Substitutions in a minibinder against RNA polymerase subunit omega

The binder covers a mostly helical surface of its target, where a patch of nonpolar side chains is bordered by polar and charged ones. The target is the DNA-directed RNA polymerase subunit omega from Verrucomicrobiota, or possibly one domain of it.

Target sequence: MKSDLVEKASEVVSDPLVLINMVSKRVRQLNSGRSPLIPTVPSMGAADIALQEIIEGKIRLTGEPING

Starting binder sequence: SRKKRTALTIARMMKTTVKEYKGVPRRGEIRSIINQLHSLAIEFLKKPDTDQELVRQQFSLLNRLEKIAEKYGLAEMEPYVAFYKYVLRRA

Folding the sequences together gives this model.
């Protein structure tokens, strides 16, 4: 999991416990087969994908996709 | 400090997460590492200043857990490890 993504996501969601919960829930969704909301490359793990989705404003504070 | 309290909260969330694991390889070792992290986080919070040895010990355990999580694909554990490290760097 890339440290620059954690830093950038922390600027969007300043409470680290809220951010951790968002990432954890989204990782579970991605691992269960839900599609990423962003373009991905093979080097991205589920946590990297979740962090980037949060940075792009696509994930609710509950960890759910905004349009889904 | 607030950051020391956040580390303790993350350790507690990790303990809850490991209870949900079934059939995970090395679950006993994972649980032992998390219990040690929890104990170290309590000691870390009790001290009025930042004890660099406690910081080092927590990083060492987090690095071990990260390797296990990567090897066995424990993706739910990876965010907890990363955020705990993030908090320790800023403690």
């Amino acid at each position: 999991m890339k440290s620059d993504l954690v830093e950038k996501a922390s600027e969007v969601v300043s409470d680290p416990l809220v951010l951790i919960n968002m990432v954890s829930k989204r990782v579970r969704q991605l691992n269960s087969g839900r599609s990423p909301l962003i373009p991905t490359v093979p080097s991205m793990g589920a946590a990297d994908i979740a962090l980037q989705e949060i940075i792009e404003g696509k994930i609710r504070l509950t960890g759910e996709p905004i349009n889904g | 400090s607030r950051k020391k309290r956040t580390a303790l909260t993350i350790a507690r969330m990790m303990k809850t997460t490991v209870k949900e694991y079934k059939g995970v390889p090395r679950r006993g070792e994972i649980r032992s590492i998390i219990n040690q992290l929890h104990s170290l986080a309590i000691e870390f919070l009790k001290k009025p200043d930042t004890d660099q040895e406690l910081v080092r010990q927590q990083f060492s355990l987090l690095n071990r857990l990260e390797k296990i999580a990567e090897k066995y694909g424990l993706a739910e554990m990876e965010p907890y490890v990363a955020f705990y490290k993030y908090v320790l760097r800023r403690a």

The 91-residue minibinder meets the target through helices 1 and 4. All structures here are computed, and each substitution's effect is inferred from how a model rates the predicted interface, with nothing measured. Each round alters the running best, initially the starting design, and is compared with it.

1. Binder Arg89, on helix 4, only grazes target Ser3. What does R89G do? Result: The substitution is predicted to be neutral and is not kept. Gly89 has no stable contact with the target, and the arginine probably contributes little.

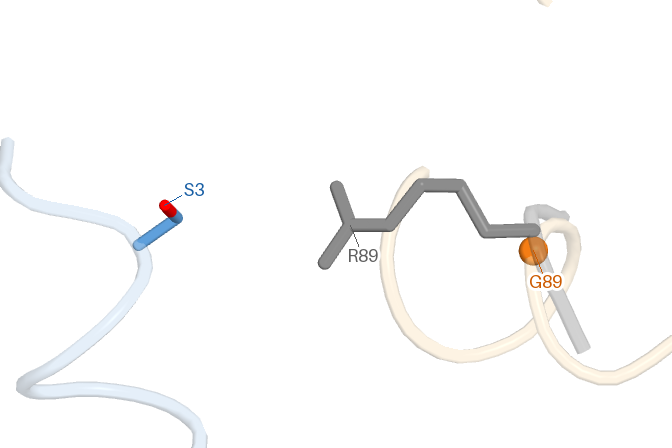
R89G beside target Ser3, with the old side chain gray, the new one orange and target residues blue. Only one of the repeated predictions is pictured each time, with dashes for its possible hydrogen bonds; the description keeps to bonds found in a majority of the models.

2. Binder Thr6, on helix 1, rests against target Pro16. How does T6R fare? Result: Predicted affinity decreases, so Thr6 stays. The binder can no longer be placed reliably on the target, perhaps because a long, charged side chain fits poorly against the proline ring.

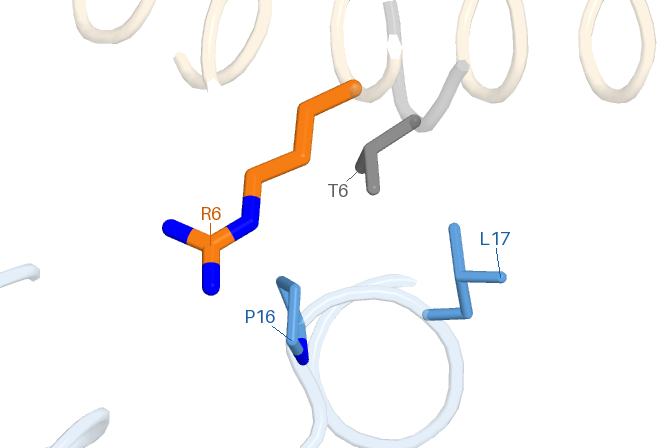
T6R with target Pro16 and Leu17.

3. Binder Glu76, on helix 4, lies against target Arg28 and forms a salt bridge with it. What follows from E76W? Result: The variant scores about level with the running best and is set aside. Trp76 finds no lasting partner, while binder Phe83 gains contact with target Met1, which may offset the lost bridge.

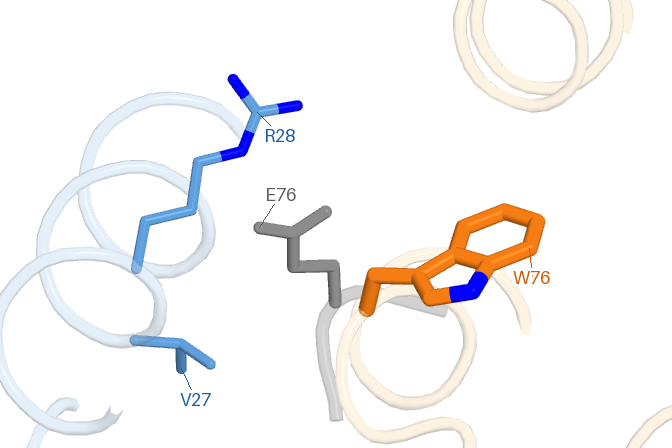
E76W with target Val27 and Arg28.

4. Binder Thr9, on helix 1, touches target Leu17. What is the effect of T9I? Result: Predicted affinity is essentially unchanged, and threonine stays. Ile9 touches the same leucine, and binder Arg90 loses its salt bridge to target Glu7. A more hydrophobic side chain seems to offer no net advantage here.

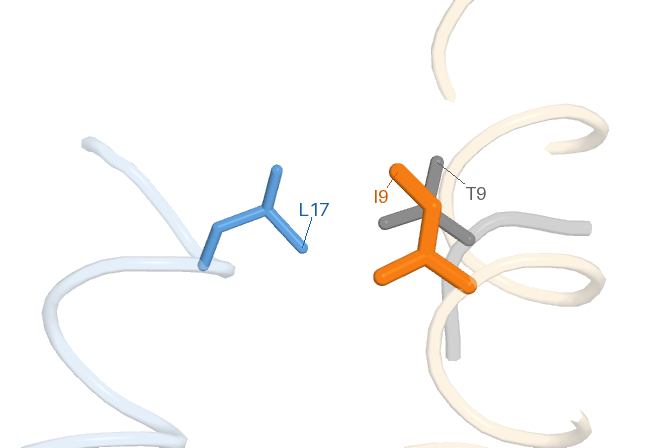
T9I with target Leu17.

5. Binder Lys3, on helix 1, has no regular target contact, while Tyr80, on helix 4, leans on target Ile20. How do K3P and Y80I fare together? Result: The modelled interaction gets stronger, and both are carried forward. Pro3 stays off the target, Ile80 keeps the Ile20 contact and binder Met13 joins it there, while the bridge from binder Arg90 to target Glu7 is lost. A smaller aliphatic residue may allow closer packing around Ile20, but neither substitution is tested alone.

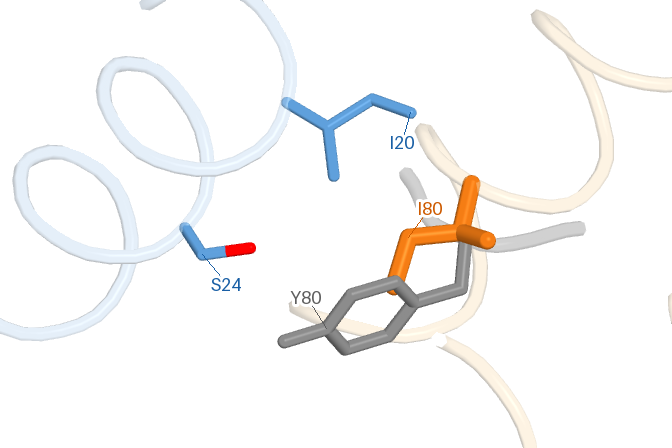
Y80I with target Ile20 and Ser24.

6. Binder Glu20, on helix 1, pairs with target Arg28 in the starting design but has no consistent partner in the running best. What does E20R do? Result: Predicted affinity increases, and E20R joins the running best. Arg20 lies against Arg28, bringing two positive charges close together. Arginines can stack, but like charges repel, so the contacts do not readily explain the gain.

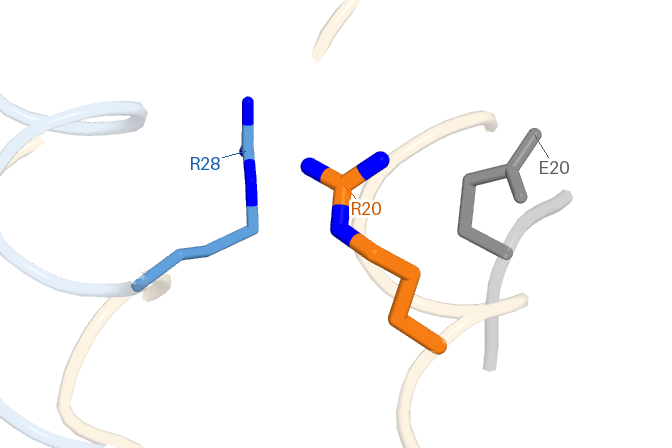
E20R with target Arg28.

7. In the running best, binder Arg90, on helix 4, again forms a salt bridge with target Glu7. What happens with R90M? Result: The modelled interaction is about as strong as before, and Arg90 is retained. Met90 makes no persistent contact. The bridge comes and goes between variants and probably matters little.

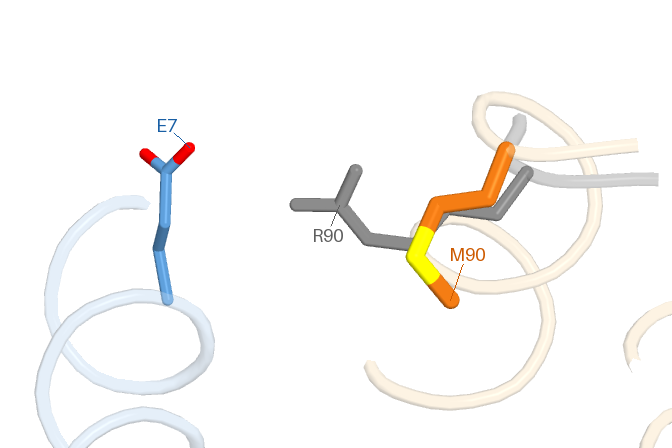
R90M with target Glu7.

8. Binder Phe83, on helix 4, sits among target Val6, Leu19, Ile20, Val23 and Leu51. How does F83V compare? Result: It scores far above the running best and is carried forward. Val83 touches target Val6, Pro16 and Ile20. Binder Glu76 now reaches target Ser24, and binder Glu78 meets target Met1 and hydrogen-bonds to its backbone. Removing the bulky ring plausibly lets helix 4 settle better along the target.

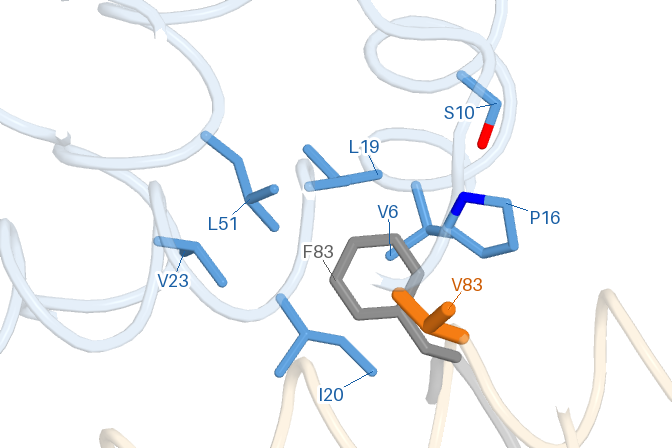
F83V with target Val6, Pro16, Leu19, Ile20, Val23 and Leu51.

9. Binder Thr9 contacts target Leu17, and binder Ala75, in a loop, just brushes target Val27, Asn31, Ala46 and Ala47. What comes of T9M with A75Y? Result: The pair is predicted to be neutral and is dropped. Met9 still meets Leu17, and Tyr75 lies on target Gly45 and Ala46. Binder Glu76 trades target Ser24 for Val27, binder Thr6 leaves Leu17, and binder Glu78 loses its hydrogen bond, so gains and losses may cancel.

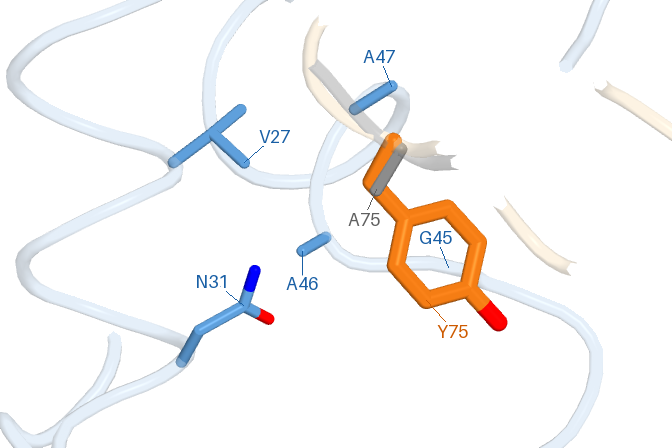
A75Y with target Val27, Asn31, Gly45, Ala46 and Ala47.

10. On helix 4, binder Glu78 touches and hydrogen-bonds to target Met1, while binder Pro79 sits against target Met1, Val23 and Ala47. What do E78D and P79F do? Result: The modelled interaction gets much weaker, and neither is kept. Asp78 hardly reaches Met1, while Phe79 contacts target Met1, Val6, Leu19, Ile20, Val23 and Leu51. Binder Ala82 and Val83 lose Val6, and binder Glu76 stops packing against target Arg28 but hydrogen-bonds to Ser24. The ring occupies the patch Phe83 once covered and may displace the helix, though the shortened acid could share the blame.

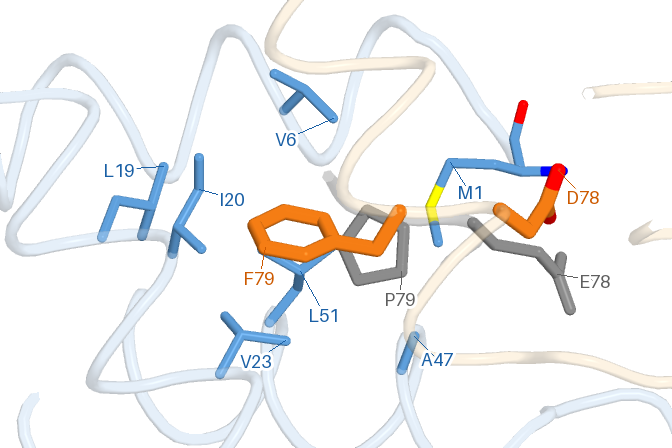
E78D and P79F with target Met1, Val6, Leu19, Ile20, Val23, Ala47 and Leu51.

11. Binder Arg89 now has no stable contact with the target. How does R89K fare? Result: Predicted affinity holds steady, and the running best stands. Lys89 also stays clear of the target, as expected for a position outside the interface.

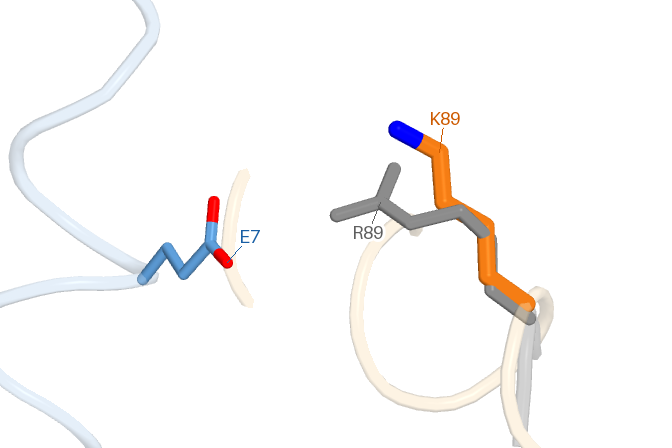
R89K with target Glu7.

12. Binder Thr9 touches target Leu17, whereas binder Val55, on helix 3, has no target partner. What is the effect of T9S with V55K? Result: The pair scores about the same and is not adopted. Ser9 keeps the leucine contact and Lys55 gains none, which suggests that both positions are tolerant.

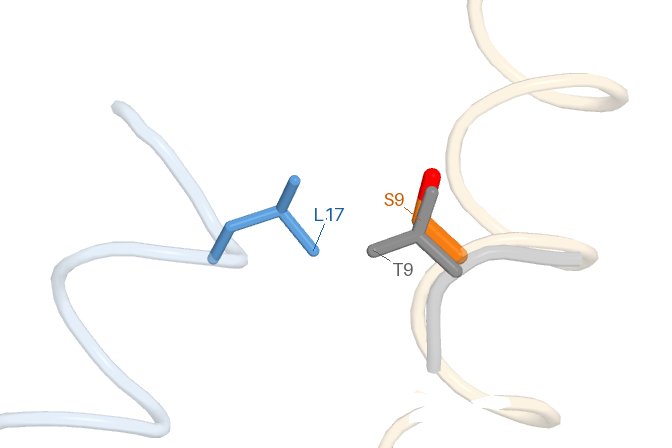
T9S with target Leu17.

13. Binder Glu76 lies against target Ser24 and Arg28, forming a salt bridge with the latter. What does E76D do? Result: The substitution is predicted to be deleterious, so Glu76 stays. Asp76 only skims target Ser24 and Val27, and binder Arg20 no longer rests on Arg28. Shorter reach may be responsible, although the lost bridge alone cannot explain it, since tryptophan is tolerated in an earlier background.

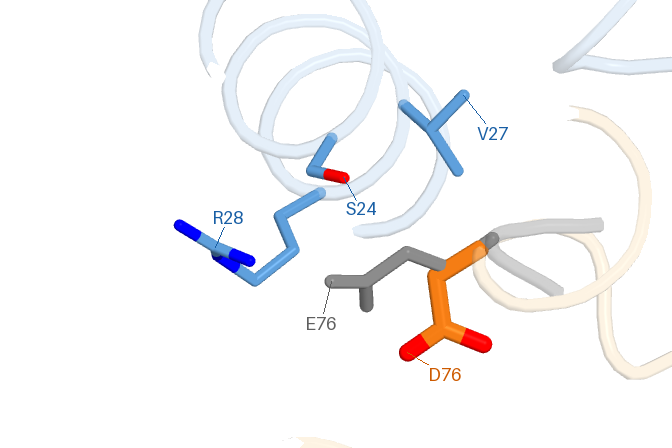
E76D with target Ser24, Val27 and Arg28.

14. Binder Met13, on helix 1, rests on target Ile20. How does M13L compare? Result: The modelled interaction hardly changes, and methionine is retained. Leu13 makes only glancing contact with target Leu17 and Ile20, so close packing here appears dispensable.

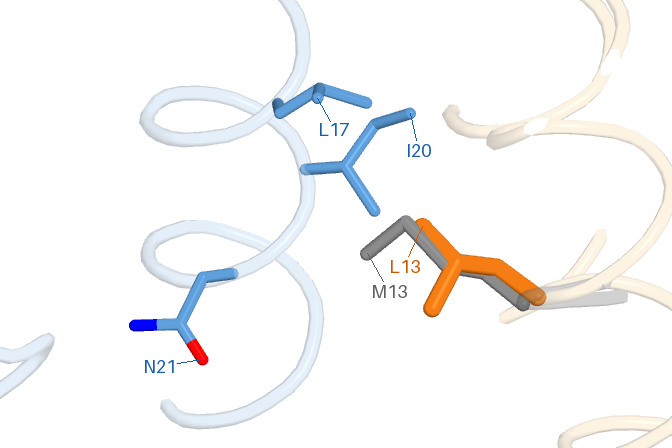
M13L with target Leu17, Ile20 and Asn21.

15. Binder Arg20 lies against the similarly charged target Arg28. What happens when R20E restores the starting residue? Result: The reversal is predicted to be neutral, and Arg20 stays. Glu20 forms a salt bridge with Arg28. The advantage of arginine in round 6 may therefore depend on the rest of the design, which has since acquired F83V.

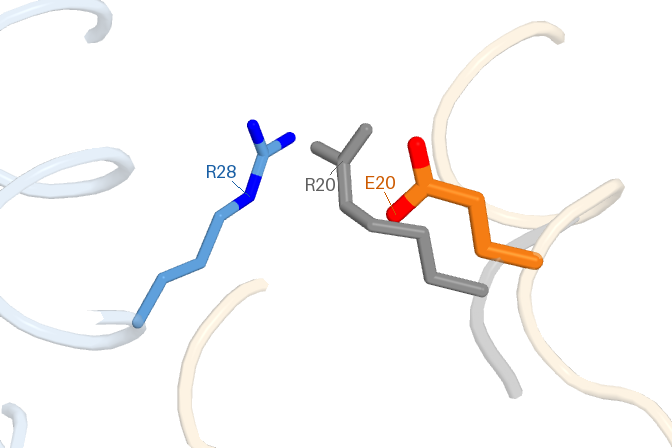
R20E with target Arg28.

16. Binder Ile10, on helix 1, contacts target Ile20. What follows from I10R? Result: Predicted affinity decreases sharply, and Ile10 is kept. The model finds no dependable arrangement for the complex, probably because a large, charged side chain is forced into a nonpolar contact.

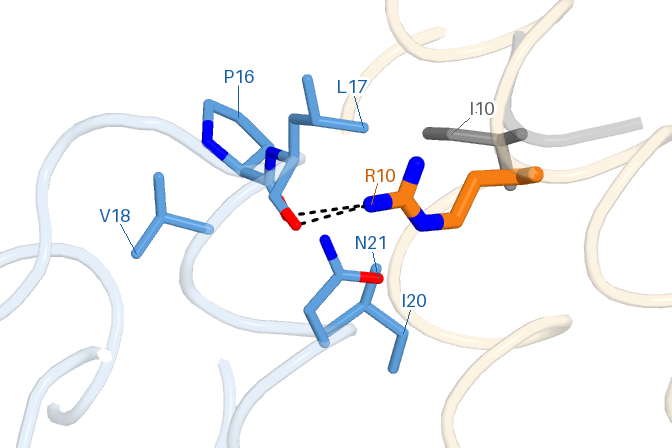
I10R with target Pro16, Leu17, Val18, Ile20 and Asn21.

The best design overall carries K3P, E20R, Y80I and F83V. It scores far above the start, and its interface is predicted with confidence.

Final binder sequence: SRPKRTALTIARMMKTTVKRYKGVPRRGEIRSIINQLHSLAIEFLKKPDTDQELVRQQFSLLNRLEKIAEKYGLAEMEPIVAVYKYVLRRA

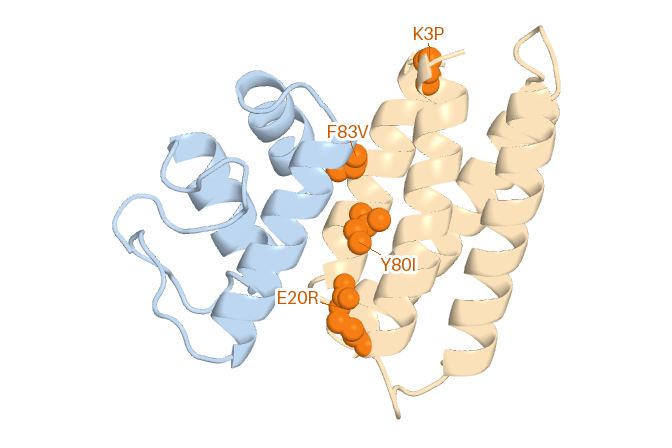
The final complex, with the target pale blue, the binder pale orange and side chains that differ from the start as orange spheres.

The predictions favor a binder that covers target Val6, Pro16, Leu17, Ile20 and Val23 with compact, mostly nonpolar side chains. Binder Thr6 and Ile10 provide these on helix 1, as do Pro79, Ile80 and Val83 on helix 4, alongside the untested Ala82, Tyr86 and Val87. The clearest gain comes from valine in place of phenylalanine at position 83. At the polar edge, glutamate is favored over aspartate at binder position 76, near target Arg28, and possibly at 78, near target Met1.

The predictions disfavor arginine at binder positions 6 and 10, and probably an aromatic ring at 79, which is tested only together with E78D. Binder positions 9, 13, 89 and 90 tolerate the substitutions tried, and position 20 accepts either arginine or glutamate once Val83 is present.